Engineer: The target is a DUF3572 family protein from Paracoccaceae, possibly just one domain of it. Its largely helical site mixes greasy side chains with charged ones, so how does a nanobody cover the first kind without stranding the second away from water?

The target sequence: MKNPGKPPVYGREAAETLGAQALEWLAGDPERLTGFLGASGLSPRELMTRASDPAILGAILDHLMTSDDLVMAFCDAMGLSYLAPQAARAVLPGGETWHWT

The starting nanobody: QVQLQESGGGLVQPGGSLTLSCAASGYTFNIIISGWFRQAPGKENEGVAAIIVRPGLITYADSVKGRFTISRDNAKDTVYLRMNSLKPEDTAIYYCASVKVDPRSGLINYYWGQGTQVTVSS

The predicted pose of the binder on its target:
């Protein structure tokens, strides 16, 4: 049993995996993926060329976290802690984690 | 595994039209985006058009907007590029590509066809 009550800890590869799973999950519902493209300003061409870019995967996780309903639906579908997207986002480009400043 | 097969290239006069096809075979269920790229001699690859498989959201390169149309027949797993008002600068090898994401592993795979030559010459 993993440490209960603590956020999951993500390495870079695991965070990228979660971002890619989120991309696939969004793509399963036309309104979800369209919502991400609209909010991020990405075009289909840009997403196609950059789908594996860690910065894009981070932006996908940011999008999930803009709505409690969206992040909870994703985490419920994947069997994940509701804290997982935040933990993964923190280790991808554009995510900042500082506890001492 | 996914394989992509282009067809429909050829020689055409300026102002002419061609339609390229890209048939996908294998396990195509999780393809989320498809598109067309081209490479002219001595130039880098240019992304020409892309389509989100669901709901079919599309974008084009500025150089082809208004002249080219991408579409997808989901029942046939086939992507098309209808090219009208062709110009000599459209001469290139055209490649179709698809992005697939495995929902369990999160593995992102890019698949490419072998390319089809389009030559626009008087």
């Amino acid at each position: 049993m993993k440490n209960p009550g603590k956020p999951p800890v993500y390495g870079r590869e695991a965070a990228e995996t979660l971002g890619a799973q989120a991309l696939e999950w969004l793509a399963g519902d036309p309104e979800r993926l369209t919502g991400f493209l609209g909010a991020s300003g990405l075009s289909p061409r840009e997403l196609m060329t950059r789908a594996s870019d860690p910065a894009i995967l981070g932006a996908i996780l940011d999008h999930l976290m803009t709505s409690d309903d969206l992040v909870m639906a994703f985490c419920d579908a994947m069997g994940l802690s509701y804290l997982a997207p935040q933990a993964a986002r923190a280790v991808l480009p554009g995510g900042e984690t500082w506890h001492w400043t | 595994q996914v394989q992509l097969q282009e067809s429909g290239g050829g020689l055409v006069q300026p102002g002419g039209s061609l339609t390229l096809s890209c048939a996908a075979s294998g396990y195509t269920f999780n393809i989320i985006i498809s598109g067309w790229f081209r490479q002219a001699p001595g130039k880098e690859n240019e992304g020409v058009a892309a389509i989100i498989v669901r709901p079919g959201l599309i974008t084009y390169a500025d150089s082809v907007k208004g002249r080219f149309t991408i579409s997808r027949d989901n029942a046939k797993d086939t992507v098309y590029l209808r090219m009208n008002s062709l110009k000599p600068e459209d001469t290139a090898i055209y490649y179709c590509a698809s992005v697939k994401v495995d929902p369990r592993s999160g593995l992102i795979n890019y698949y490419w066809g072998q390319g089809t030559q389009v030559t626009v010459s008087s």

Analyst: Comparing mutants can suggest an answer. All structures and outcomes here are model predictions, with no experimental check. Numbering runs sequentially along each chain, without an antibody scheme. Each mutant is built on and compared with the incumbent, the best design so far.

Engineer: Take P to V at position 55 in CDR2, where the proline rests on target P30. Keep it or drop it?

Analyst: Keep it; predicted binding improves, making this the incumbent. Valine reaches target G28 and D29 as well as P30, and binder R54 gains a salt bridge to target E24, though binder N30 loses its hydrogen bond there. Removing proline's constraint may let the loop settle closer.

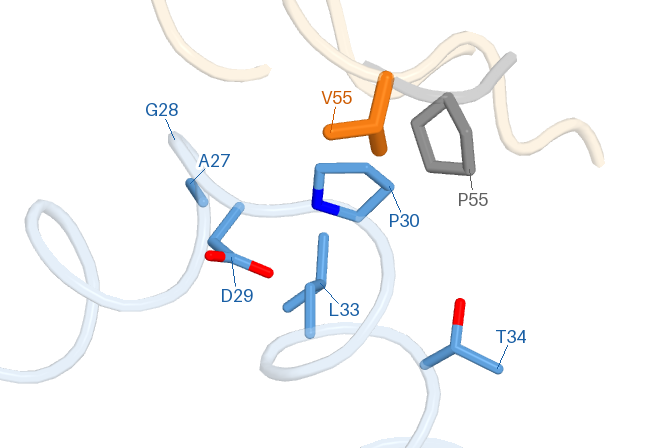
P to V at position 55 near target G28, D29 and P30, with the old side chain gray, the new one orange and target residues blue. The close-ups each come from a single predicted structure, whose polar contacts are dashed; the text follows the consensus of the predictions, so the two can differ.

Engineer: How is binding affected by R to Q at position 54 with I to F at position 108? The arginine pairs with target E24, and the CDR3 isoleucine lies against target A20, A51 and S52.

Analyst: Very negatively, in the prediction. No reliable pose emerges. Lost charge or an oversized ring could be responsible, but this pair cannot separate them.

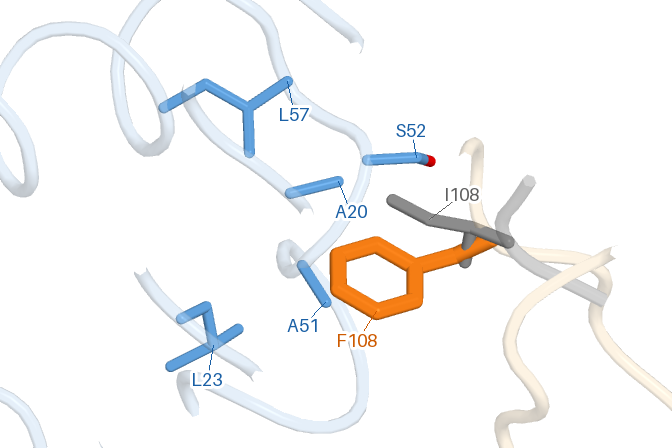
I to F at position 108, with target A20, A51 and S52.

Engineer: Does I to P at position 32 make it stick better? That CDR1 isoleucine touches target L23 and A27.

Analyst: No, computed binding is far worse. The model cannot place the nanobody with confidence. Proline removes a backbone NH and restricts the chain, so it may distort CDR1.

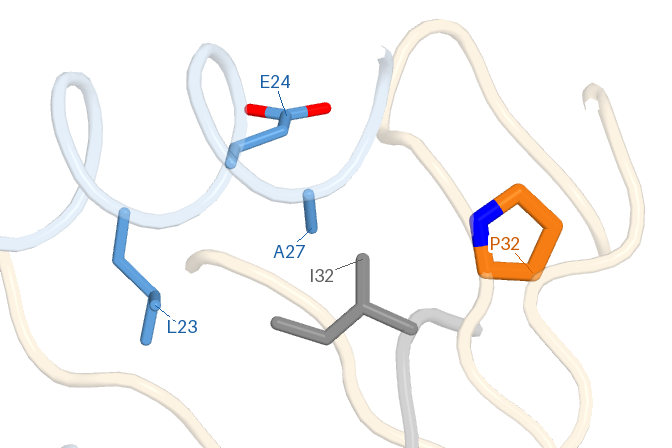
I to P at position 32, near target L23, E24 and A27.

Engineer: Would V to I at position 101 make the binder better? This CDR3 valine meets target A20 and E24.

Analyst: Probably, yes; it is predicted to bind better and becomes the incumbent. Isoleucine keeps both contacts and adds target L23, which binder I32 gives up. The extra carbon plausibly fills a small hydrophobic gap.

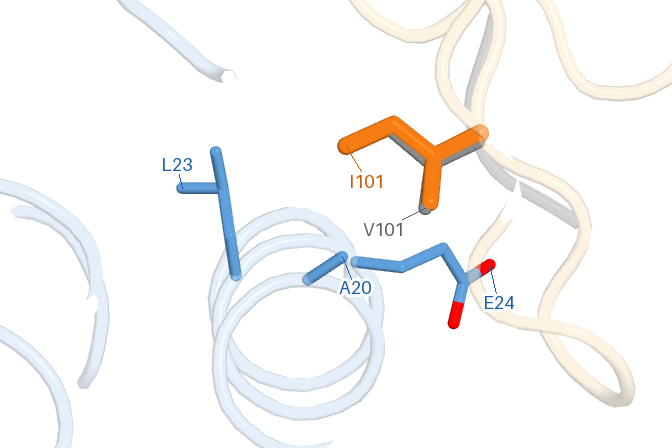
V to I at position 101, facing target A20, L23 and E24.

Engineer: Would you keep Y to H at position 110? The CDR3 tyrosine covers target M48, T49 and S52, hydrogen bonding to S52 and the backbones of A51 and S52.

Analyst: Either way; modelled binding hardly shifts, so the incumbent stays. Histidine retains the T49 contact and a bond to S52, and bonds to the M48 backbone. One polar ring seems able to replace another.

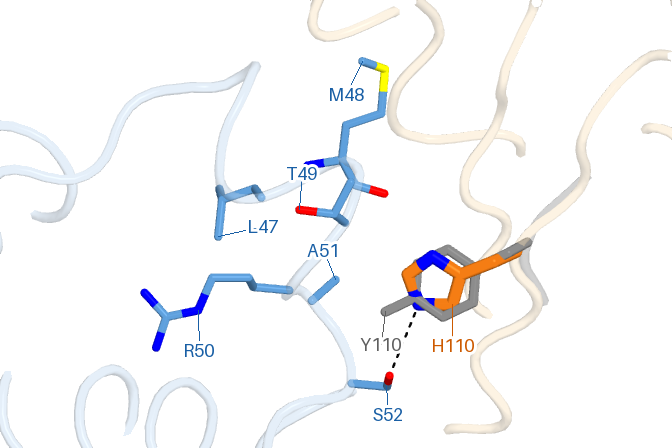
Y to H at position 110, beside target M48, T49, A51 and S52.

Engineer: What does V to W at position 99 do to binding? This CDR3 valine sits against target M48.

Analyst: It weakens it severely, by prediction. No dependable complex forms. Several binder residues already surround M48, probably leaving no room for an indole.

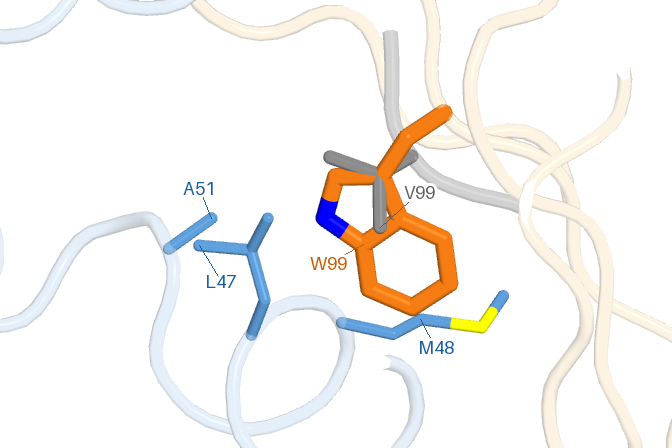
V to W at position 99, near target L47, M48 and A51.

Engineer: Do I to Y at position 33 and R to Q at position 104 tighten the grip? The CDR1 isoleucine contacts target L47 and M48; the CDR3 arginine makes a backbone hydrogen bond with target Q21.

Analyst: No, expected binding is much worse. The placement becomes uncertain. Tyrosine might crowd that greasy patch, but neither mutation is isolated.

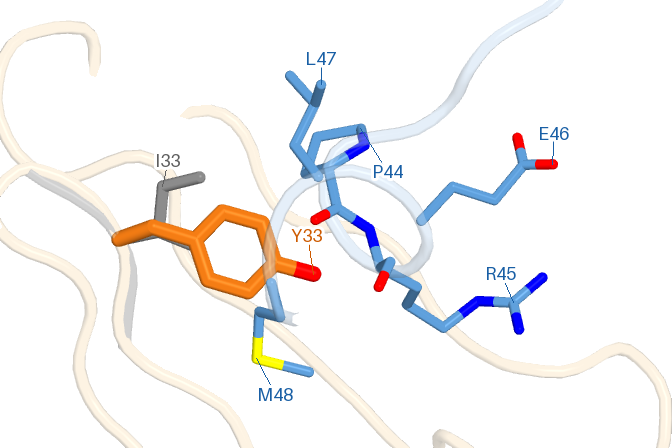
I to Y at position 33, overlaid on the earlier design's pose, with target L47 and M48.

Engineer: Would S to M at position 34 help? The CDR1 serine only grazes target M48.

Analyst: Probably not; predicted binding looks unchanged, and serine stays. Methionine also just brushes M48, so its added length apparently finds little to grip.

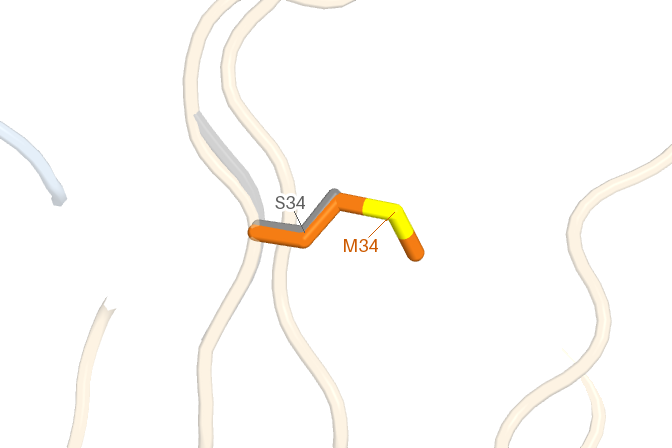
S to M at position 34, with no target residue near enough to draw.

Engineer: Keep or drop L to F at position 57 with Y to V at position 110? The CDR2 leucine touches target P44, and the tyrosine bonds along target A51 and S52.

Analyst: Drop them; modelled binding suffers badly. Phenylalanine only skims target L33 and T34, and valine scarcely reaches M48. The hydrogen bonds from 110 vanish, as does binder R54's salt bridge. Those losses could explain it, though either mutation may be to blame.

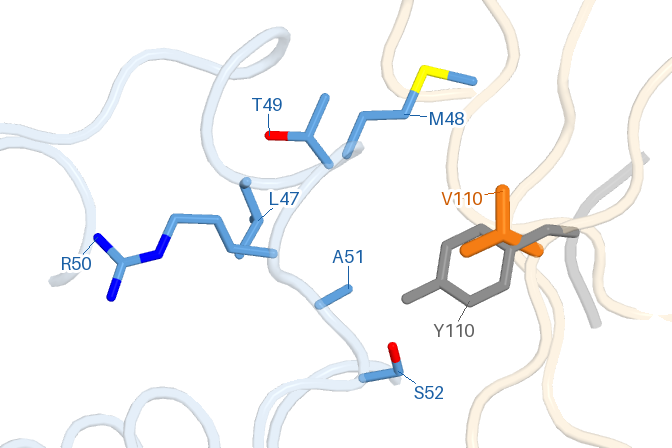
Y to V at position 110, beside target M48, T49, A51 and S52.

Engineer: How is binding affected by R to H at position 54? The arginine has a salt bridge to target E24 and a hydrogen bond to its backbone.

Analyst: Negatively, the model predicts. Histidine loses both and makes only glancing contact with target A27. Being shorter and mostly neutral, it is probably a poor partner for that glutamate.

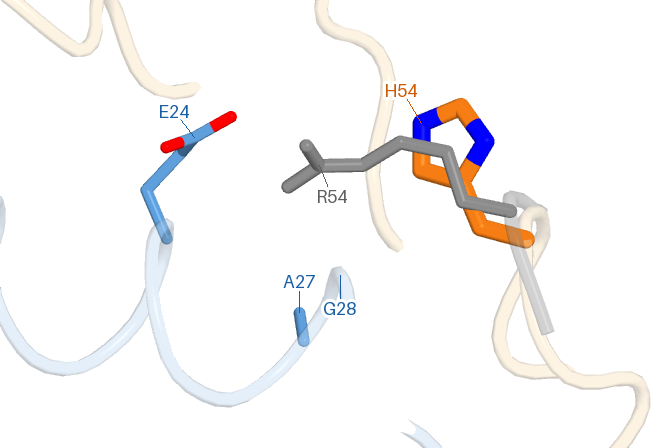
R to H at position 54, near target E24, A27 and G28.

Engineer: Does R to P at position 54, replacing that same partner of target E24, make it stick better?

Analyst: No, computed binding is worse. Proline nestles against target A27 but cannot bond to E24. Every replacement tried here gives up arginine's reach and charge, suggesting that these matter.

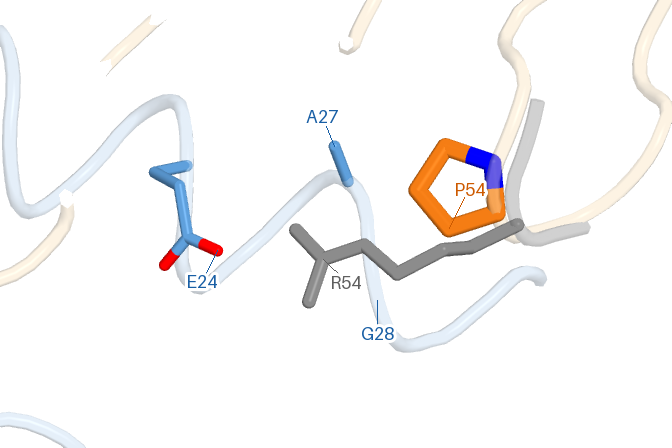
R to P at position 54, near target E24, A27 and G28.

Engineer: Would L to I at position 57 with Y to H at position 110 make a better binder? The leucine leans on target P44, and the tyrosine spans target M48, T49, A51 and S52.

Analyst: Probably, yes; predicted binding improves, and both enter the incumbent. Isoleucine contacts target L33 instead. Histidine touches T49 and A51, bonding to S52 and the backbones of M48 and S52. Since histidine alone changes little, the gain may come from isoleucine's branched shape or from the combination.

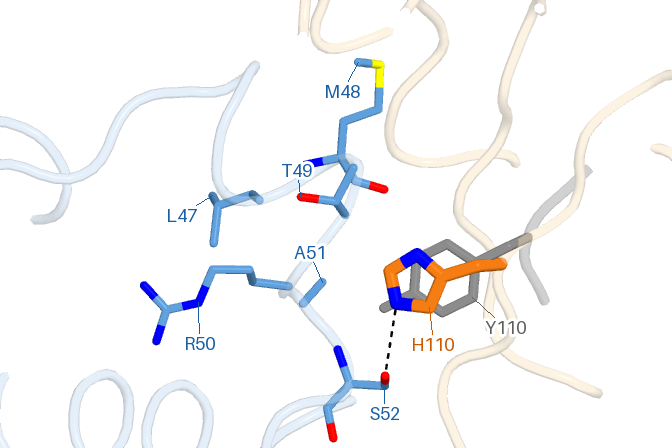
Y to H at position 110, with target M48, T49, A51 and S52.

Engineer: Would you keep F to K at position 29? That CDR1 phenylalanine has no consistent target contact.

Analyst: Either way; expected binding stays about level, so the incumbent stands. Lysine finds no lasting partner either, which probably explains the tolerance.

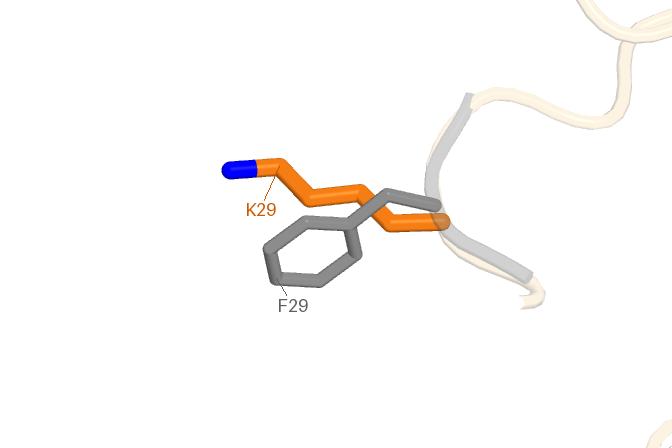
F to K at position 29, with no target residue within drawing range.

Engineer: What happens to binding with G to W at position 35 and V to W at position 55? The CDR1 glycine lies just within reach of target M48, and the valine covers target G28, D29 and P30.

Analyst: It falls sharply in the prediction. No convincing pose remains. Either large ring might obstruct the fit, and glycine's replacement could also disturb the nanobody's fold.

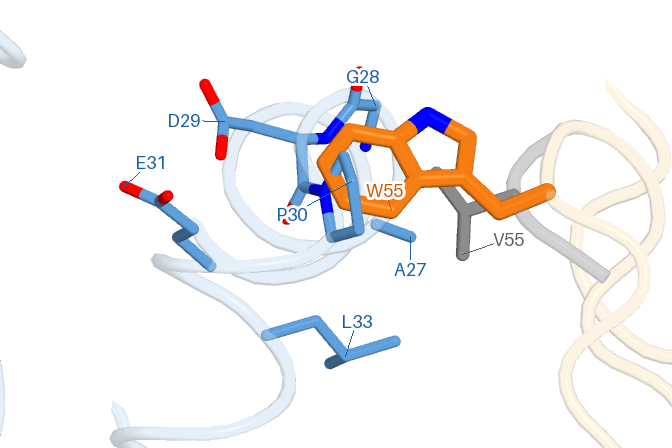
V to W at position 55, superposed on the earlier design's pose, near target G28, D29 and P30.

Engineer: Does G to E at position 106 make it stick better? This CDR3 glycine lightly touches target T17 and A20.

Analyst: No, modelled binding stays roughly where it is, and glycine remains. Glutamate rests on T17 but forms no salt bridge, so it probably adds little.

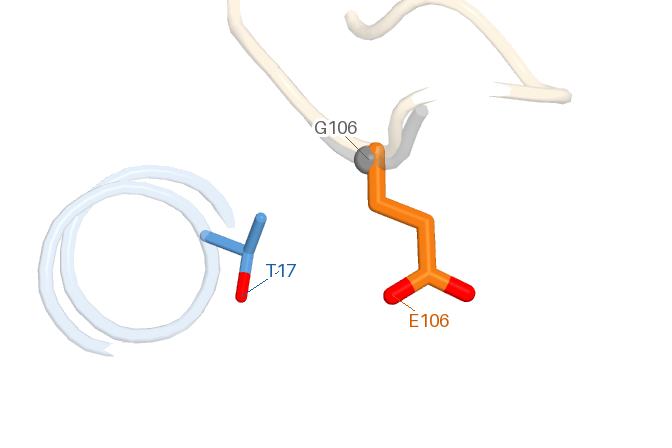
G to E at position 106, beside target T17.

Engineer: Would I to L at position 52 improve the binder? This CDR2 isoleucine contacts target A27, L33 and P44.

Analyst: Probably not; predicted binding looks far worse. Leucine keeps only L33, while binder R54, I57 and T59 each lose a contact. Moving the branch point apparently unsettles the surrounding loop.

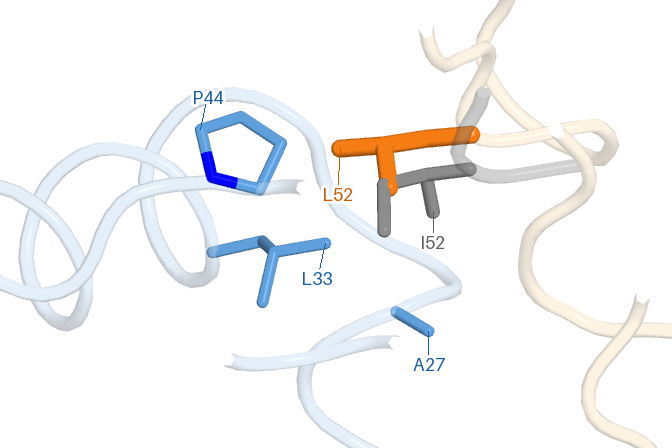
I to L at position 52, among target A27, L33 and P44.

Engineer: Which design is best overall?

Analyst: The one with P to V at position 55, V to I at position 101, L to I at position 57 and Y to H at position 110. Its modelled interface is confident, and its predicted binding is far better than the starting nanobody's.

Its sequence: QVQLQESGGGLVQPGGSLTLSCAASGYTFNIIISGWFRQAPGKENEGVAAIIVRVGIITYADSVKGRFTISRDNAKDTVYLRMNSLKPEDTAIYYCASVKIDPRSGLINHYWGQGTQVTVSS

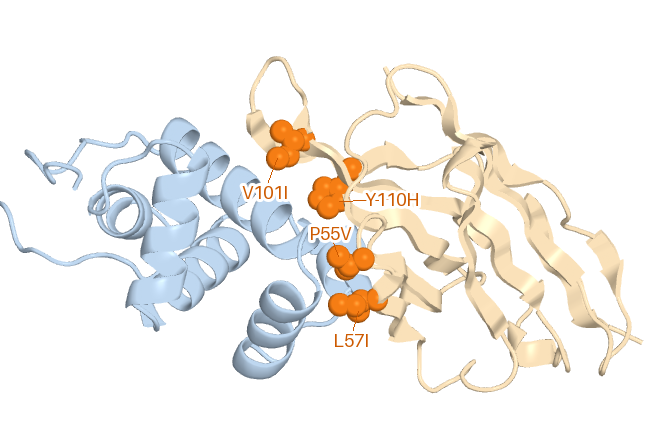
The whole final complex, with the target pale blue, the binder pale orange and side chains differing from the start as orange spheres.

Engineer: What does this target want from a binder?

Analyst: The predictions favor compact, branched hydrophobic side chains: binder I52 and I57 against target L33, V55 along target G28 to P30, and I101 and I108 over target A20. Binder I33, F37, A50 and V99 surround target M48.

They also favor a polar ring at binder 110, bonding around target S52, and arginine at binder 54. That arginine ends up against target G28 without its E24 salt bridge, so charge pairing may not be its whole role. Binder G47, T59 and Y60 add backbone hydrogen bonds with target R45.

Binder positions 29, 34 and 106 tolerate the swaps tried without gaining from them. The predictions argue against proline at binder 32, histidine or proline at 54, tryptophan at 99 and even leucine at 52. Large aromatics at 33, 35, 55, 57 and 108 are suspect too, though each appears only alongside another mutation.